# Editing a minibinder against a Protein NO VEIN C-terminal domain

The target is a Protein NO VEIN C-terminal domain-containing protein from Pseudomonadota.

Target sequence: MSRGAGHDFLVQTPSVDWMFEVKSTLEDGCEFELTSNELRVASSASRTGRRRYRILYVPHVFSPENWCVFELPNPMDKETQAQFSVVGRGSLRLRFERR

Starting binder: MSEREREYARRAERERRELEAAQRELRRYEERLRRAYGRRPLLTKTSSPPSDEELAEFARNPEANLKYWASMYVAHRALLRRFGLEPD

This is the structural model for those sequences.
């Protein structure tokens, strides 16, 4: 049984392959969950190497007039981990701070 | 063989080597240009097919199905814009 890719989109450029995971909510929010496979893929990406990992977060996904897309850094990257906090039990649930 | 003939042969060989070196440099330059301008970013949707659990949820909850496709639509558009892939 094959595992999922751990991301929703791949953008390949001459120098960098970008992996993007999409998270959304119907409401205004800043929390999301990562599955075990998504954590594994995020942890395998490098900050400065060829494979990069980002999250696209879409609040108000049913409202074209209100939706926006936040591009979040890799929560498993040591330099950007501080932008997230763990807010749940069980599966990994993260919160980021909007600015 | 005369000294002039040897000198001419050495000069011809030097010019051939210089021409070959110039041709190699031009090829490397053309290849760099092709890499920089002839390759656009390639965007691929890599989501796995829905699992049995996801399919069961979609059957019980049509809103979850719509949310999934709306999310993919919005993200896809954002990525097209971010990487300069939008049609005019």

All structures here are computed, so every effect on binding is a prediction rather than a measurement.

## 1. What do the binder edits Arg17Glu, Met72Lys and Val74Ala do?

Together they are predicted to be neutral, and the starting design remains the parent. In the binder's third helix, Met72 lies against target Asp8, Phe9 and Val22. Lysine gives up the two hydrophobic partners but forms a salt bridge with Asp8, which may compensate. Ala74 still reaches target Val58 and Trp67, as valine does, while position 17 has no lasting contact either way.

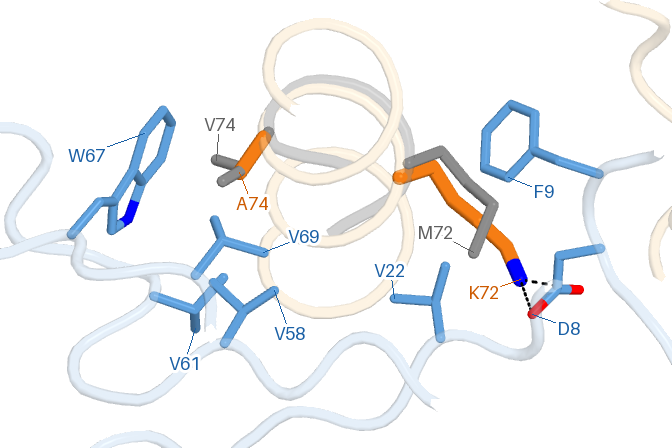
Met72Lys and Val74Ala near target Asp8, Phe9, Val58 and Trp67, with old side chains gray, new ones orange and target residues blue. Only one of the repeated predictions is pictured each time, with dashes for its possible hydrogen bonds; only those that persist from model to model count as bonds in the text.

## 2. How does the binder take Leu42Ile and Ala75Tyr?

The pair is predicted to be strongly deleterious, leaving no reliable model of the complex. In the parent, loop residue Leu42 bonds to target Gln12 through its backbone, which isoleucine could also do. Ala75, in the third helix, faces target Val22, and a tyrosine ring may simply not fit there.

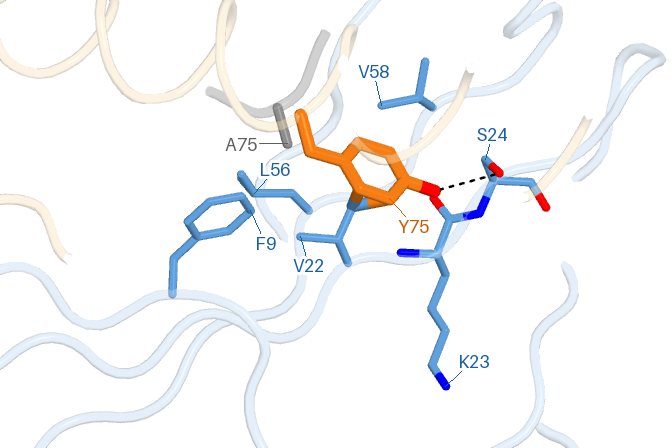
Ala75Tyr beside target Phe9, Val22, Leu56 and Val58.

## 3. What follows from Ala70Met, Ala75Ile and His76Asn?

The predicted effect is strongly deleterious. Binder Met70 adds target Trp67 to alanine's contact with Phe62, and Asn76 retains histidine's contact with target Phe9. Ile75 reaches beyond target Val22 to Phe9, Leu56, Val58 and Val69. These contacts do not explain the loss, though crowding is possible: touching more of the target need not mean fitting it better.

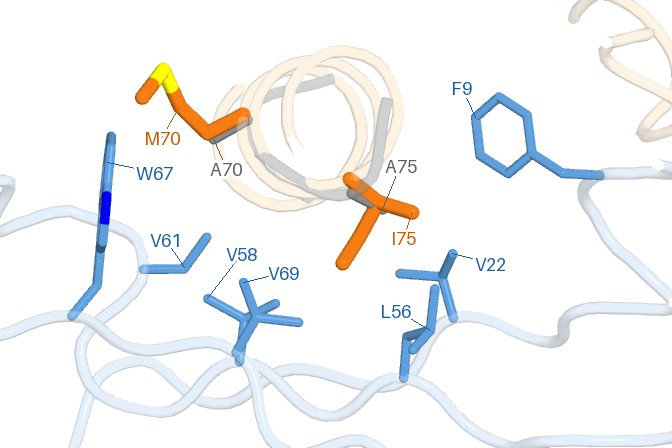
Ala75Ile and Ala70Met with target Phe9, Val22, Leu56, Val58 and Trp67.

## 4. Where do Arg35Glu, Arg40Lys and Ala75Glu lead?

They are predicted to be highly deleterious, and the binder finds no convincing placement. In the parent, Arg35 has no stable partner on the target, and Arg40 only grazes target Gln12. Ala75Glu is the likeliest cause, since it would push a larger, charged group against the target's hydrophobic Val22.

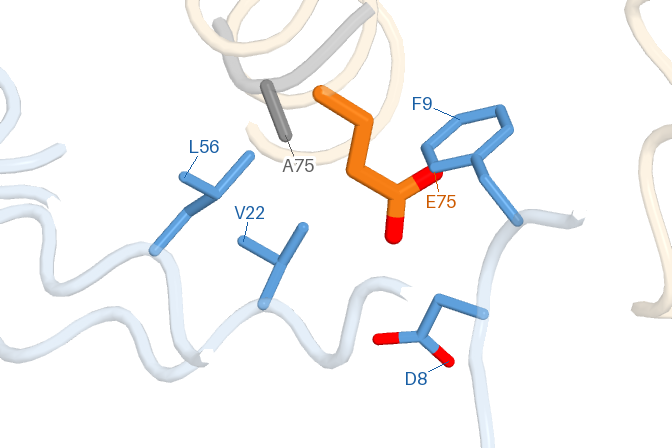
Ala75Glu near target Asp8, Phe9, Val22 and Leu56.

## 5. What about Lys45Leu, Leu66Gly and Val74Pro?

This combination is predicted to be severely deleterious. On the binder's strand, Leu45 keeps lysine's contact with target Phe9. Gly66, however, all but loses target Phe62, and Pro74 keeps target Trp67 but lets go of Val58. Hydrogen bonds from binder Lys67 and Ser71 to target Ser24 also disappear. Glycine loosens helices and proline interrupts their backbone bonding, so the third helix may be compromised.

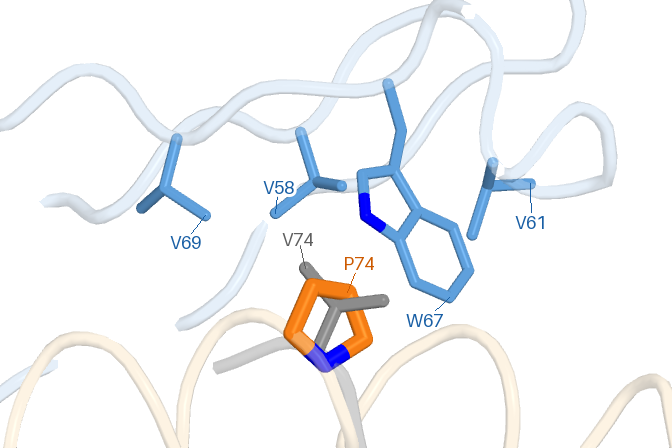
Val74Pro alongside target Val58, Val61, Trp67 and Val69.

## 6. How do Val74Ser, Arg77Val and Phe83Val fare?

A large deleterious effect is predicted, with no trustworthy bound arrangement. All lie in the third helix, where the parent's Arg77 has no regular target contact. Serine would set a hydroxyl against target Val58 and Trp67, and valine at 83 would remove the ring that meets target Val11, Trp18 and Phe20. Either could weaken the hydrophobic interface.

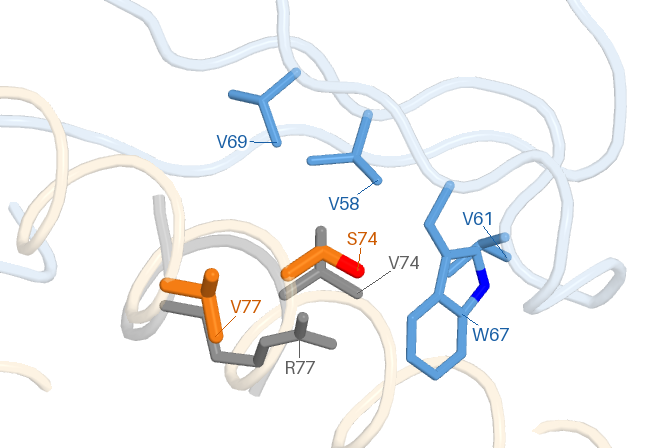
Val74Ser and Arg77Val near target Val58, Trp67 and Val69.

## 7. What comes of Glu63Tyr, Leu66Ile and His76Ala?

The set is predicted to be deleterious. Binder Glu63 touches target Leu26 and Phe62, whereas tyrosine keeps only Phe62. Ile66 still meets target Phe62, and Ala76 still meets target Phe9. Losing Leu26 may matter, as may isoleucine's lower preference for helices, but the contacts single out no cause.

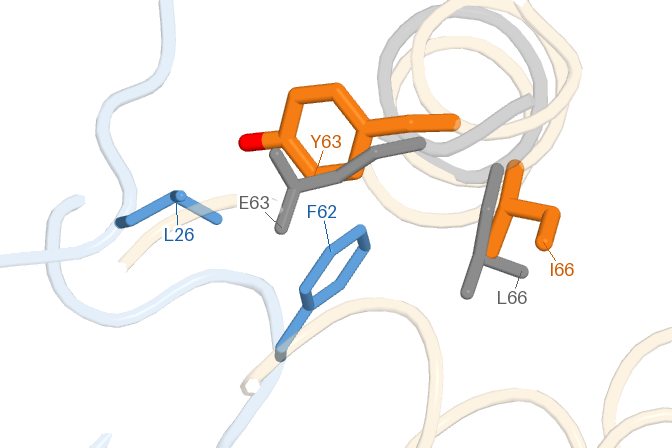
Glu63Tyr and Leu66Ile beside target Leu26 and Phe62.

## 8. What happens with Thr46Gly and Leu79Tyr?

They are predicted to be strongly deleterious, and the complex can no longer be modelled with confidence. The parent's strand residue Thr46 hydrogen-bonds with target His7, Asp8 and Phe9. Glycine would remove its hydroxyl and make the strand more flexible. Binder Leu79 nestles among target Phe9, Phe20 and Leu56, where tyrosine may be too bulky and polar.

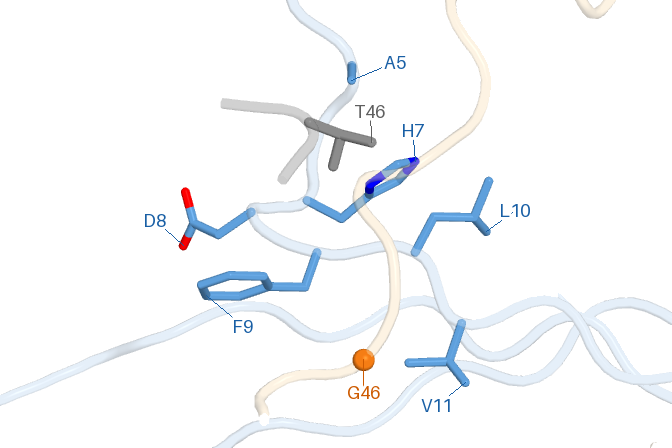
Thr46Gly, overlaid on the parent's pose, with target His7, Asp8, Phe9 and Leu10.

## 9. What is the effect of Arg40Ser, Lys45Met and Lys67Ser?

The prediction is deleterious. Binder Lys67 stretches along target Ser24, Leu26 and Phe62 and hydrogen-bonds to the Ser24 backbone. Serine, probably too short for this job, only brushes that surface. Met45 retains target Phe9, and Ser40 drops a faint contact with target Gln12. The binder shifts, and a new salt bridge from its Glu54 to target Arg3 evidently does not make up the difference.

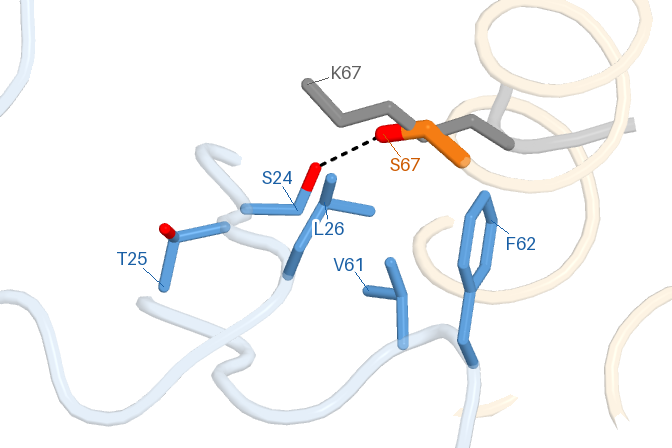
Lys67Ser near target Ser24, Leu26, Val61 and Phe62.

## 10. How does the design respond to Leu43Arg, Lys45Gln and Ala78Ile?

These edits are predicted to be highly deleterious. Binder Leu43 covers target Phe9 and Val11, but arginine leaves both and merely skims Gln12. The binder moves, and Gln45, no longer on target Phe9, takes over the backbone pairing with target Leu10 from binder Thr44. Ile78 meets target Val69, as alanine does. Replacing a hydrophobic anchor with a charge may be what unsettles the strand.

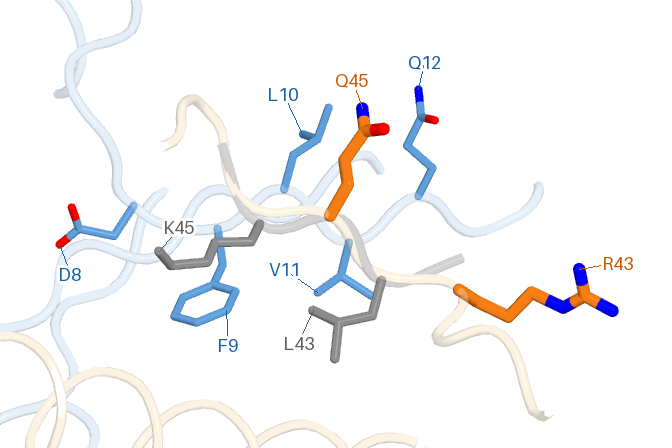
Lys45Gln and Leu43Arg along target Phe9, Leu10, Val11 and Gln12.

## 11. What do Glu15Phe and Ser48Val bring?

The pair is predicted to be beneficial, and this design becomes the parent. In the first helix, Glu15 has no lasting target contact, but phenylalanine reaches target Trp67. Binder Tyr8 and Arg11 also engage target Phe62, by packing and by a hydrogen bond to its backbone, while binder Ala70 loses it. On the strand, Val48 gives up serine's faint contact with target Gly4. Recruiting the first helix to an aromatic patch plausibly explains the gain, although neither edit is tested alone.

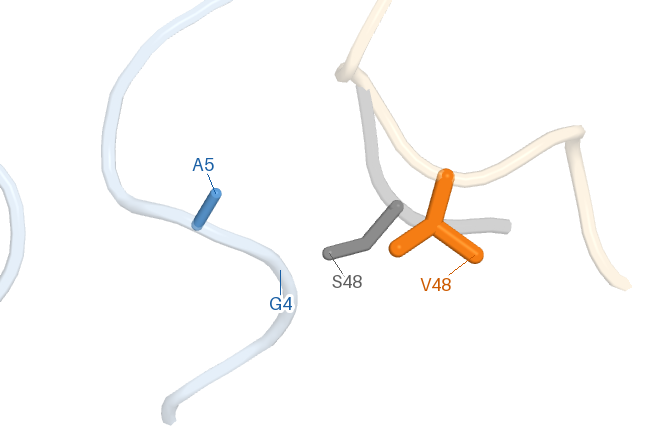
Ser48Val near target Gly4 and Ala5.

## 12. What results from Glu63Leu, Leu66Phe and Phe83His?

They are predicted to be deleterious. Binder Leu63 and Phe66 both stay on target Phe62, though position 63 loses target Leu26. His83 keeps target Val11 but loses Trp18 and Phe20, suggesting that a smaller, polar ring covers this patch poorly. Binder Arg82 also comes close to target Arg54, where the positive charges may repel.

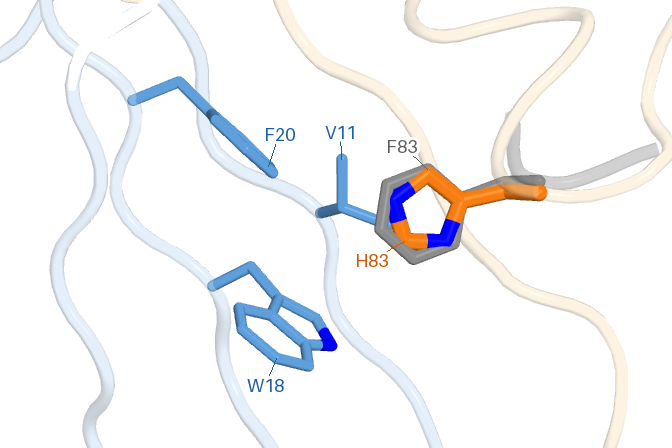
Phe83His with target Val11, Trp18 and Phe20.

## 13. How do Phe15Ile and Leu42Pro turn out?

The predicted outcome is strongly deleterious. Binder Ile15 meets target Phe62 instead of Trp67, so the ring-to-ring contact is gone, and binder Glu54 loses its salt bridge with target Arg3. Pro42 preserves the backbone bond to target Gln12. The result fits a role for the ring at 15, though proline could also strain the loop.

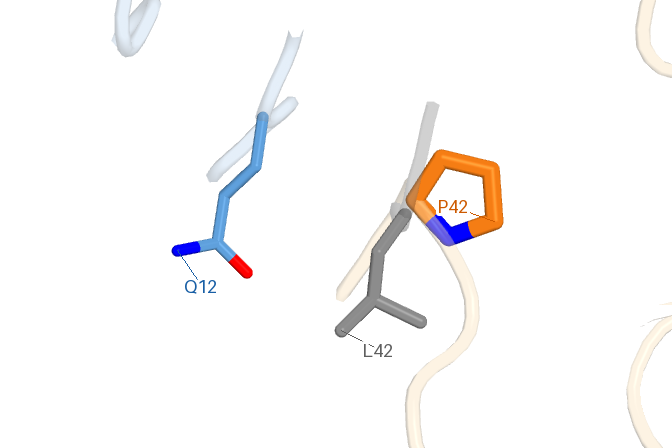
Leu42Pro next to target Gln12.

## 14. What do Ala75Met and Phe83Trp do?

Their effect is predicted to be severely deleterious. Binder Met75 adds target Phe9 and Leu56 to Val22, while Trp83 keeps target Val11 and Trp18 but trades Phe20 for Thr13. Both side chains are hydrophobic and larger than those they replace, so the difficulty is probably one of shape.

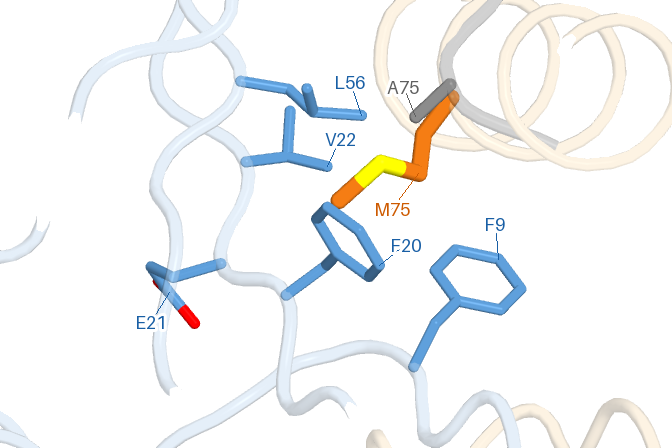
Ala75Met among target Phe9, Phe20, Val22 and Leu56.

## 15. Where do Lys67Glu and Arg82Phe leave the design?

They are predicted to be highly deleterious, with no dependable model of the bound state. Each removes a positive charge from the third helix. Phenylalanine cannot reproduce the salt bridge from binder Arg82 to target Glu71, and glutamate may be a poor substitute for the long lysine chain lying across target Ser24, Leu26 and Phe62.

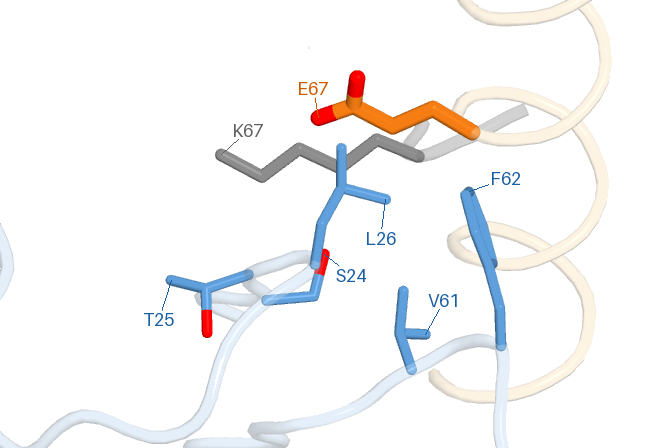
Lys67Glu beside target Ser24, Leu26 and Phe62.

## 16. What about Arg40His, Thr44Gly and Ala75Val?

Here the prediction is strongly deleterious. Gly44 loses threonine's backbone pairing with target Leu10, and binder residues 42, 45 and 46 lose contacts too, as if the strand were fraying. His40 drops a marginal contact with target Gln12. Val75 adds target Phe9 and Leu56 to Val22, and even this modest enlargement may crowd the site.

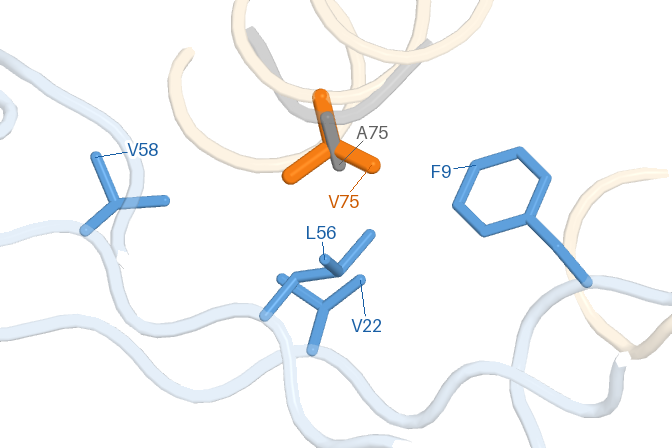
Ala75Val with target Phe9, Val22, Leu56 and Val58.

## 17. How does the binder handle Pro41Tyr, Ala75Pro and Phe83Leu?

The trio is predicted to be severely deleterious, and the binder's placement becomes uncertain. The parent's loop residue Pro41 rests on target Thr13, a contact tyrosine might disturb. Proline at 75 could kink the helix where it faces target Val22, and leucine at 83 would offer no ring to target Trp18 and Phe20.

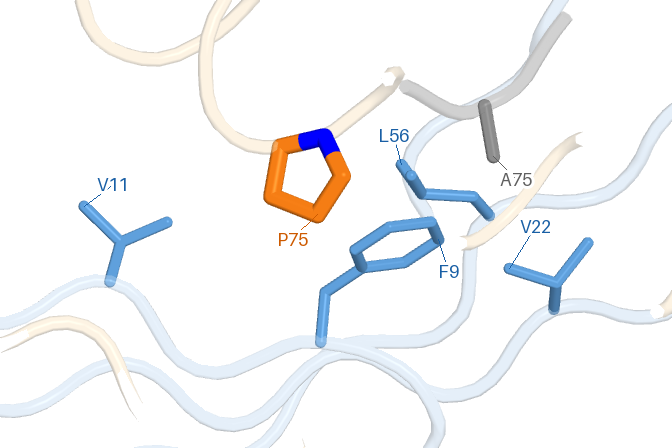
Ala75Pro, superimposed on the parent's pose, near target Phe9, Val11, Val22 and Leu56.

## 18. What follows from Pro41Arg, Val74Ala and Arg82Lys?

These edits are predicted to be beneficial, and all are carried into the new parent. Ala74 keeps target Val58 and Trp67 with a side chain that favors helices. Lys82 preserves the salt bridge with target Glu71 and adds contact with target Phe20. Arg41 leaves target Thr13 and lightly touches Pro14.

The strand also slides by two residues, so binder Thr44, Thr46 and Val48 now pair through their backbones with target Gln12, Leu10 and Asp8. Removing the rigid proline may allow this, but no edit can be credited alone.

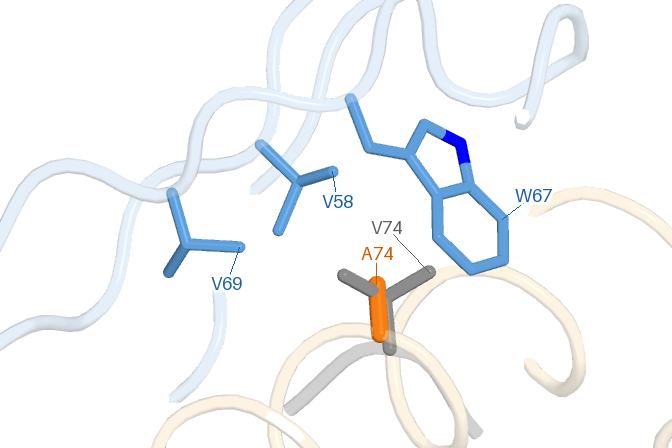
Val74Ala beside target Val58, Trp67 and Val69.

## 19. What comes of Glu54Ile, Met72Leu and Phe83Tyr?

They are predicted to be strongly deleterious, yielding no credible complex. Glu54, in the second helix, has no consistent target contact in this parent. Branched leucine may fit against target Asp8, Phe9 and Val22 less well than the unbranched methionine, or the lysine tolerated in trial 1. Tyrosine at 83 would bring a hydroxyl to the hydrophobic patch of target Val11, Trp18 and Phe20.

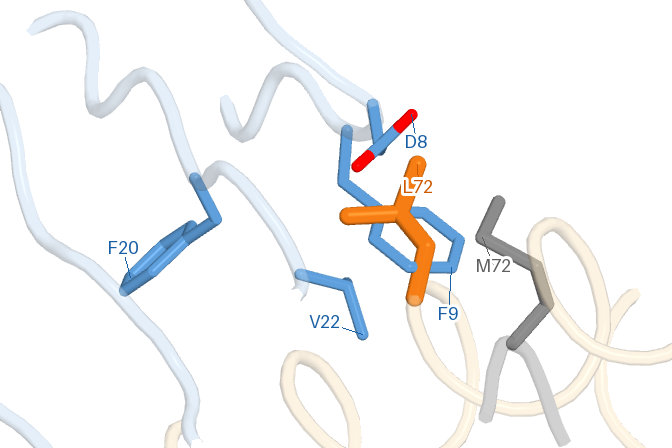
Met72Leu, laid over the parent's pose, with target Asp8, Phe9, Phe20 and Val22.

## What does this target want from a binder?

The best design comes from trial 18 and is predicted to be far better than the start, with a confidently modelled interface. It carries Glu15Phe, Pro41Arg, Ser48Val, Val74Ala and Arg82Lys.

Final binder: MSEREREYARRAERFRRELEAAQRELRRYEERLRRAYGRRRLLTKTSVPPSDEELAEFARNPEANLKYWASMYAAHRALLRKFGLEPD

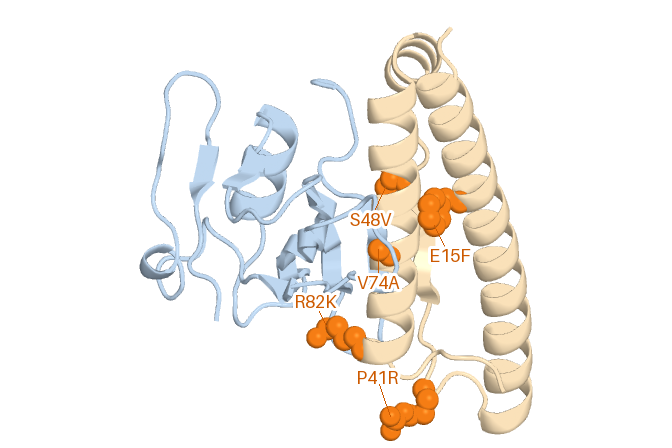
The final complex, with the target pale blue, the binder pale orange and side chains that differ from the start as orange spheres.

Because the edits come in groups, preferences at single positions are inferences. The predictions favor a binder strand that pairs with target Asp8, Leu10 and Gln12, using strand-forming threonine or valine at 44, 46 and 48, with hydrophobic Leu43 beside target Val11.

Along the third helix, they favor side chains sized to the target's hydrophobic face. Binder Met72 and Leu79 flank target Phe9, and Phe83 covers target Val11, Trp18 and Phe20. Alanine suits position 74, and especially 75, opposite target Val22. Every design that replaces Ala75 or Phe83 is predicted to do worse.

Around that core, they favor binder Phe15 against target Trp67, binder Glu63, Leu66 and Lys67 around target Phe62, and a positive charge at 82 facing target Glu71. They argue against glycine in the pairing strand, glycine or proline within the contacting helix, polar groups on the hydrophobic patches, and extra bulk at 75, however much more of the target it touches.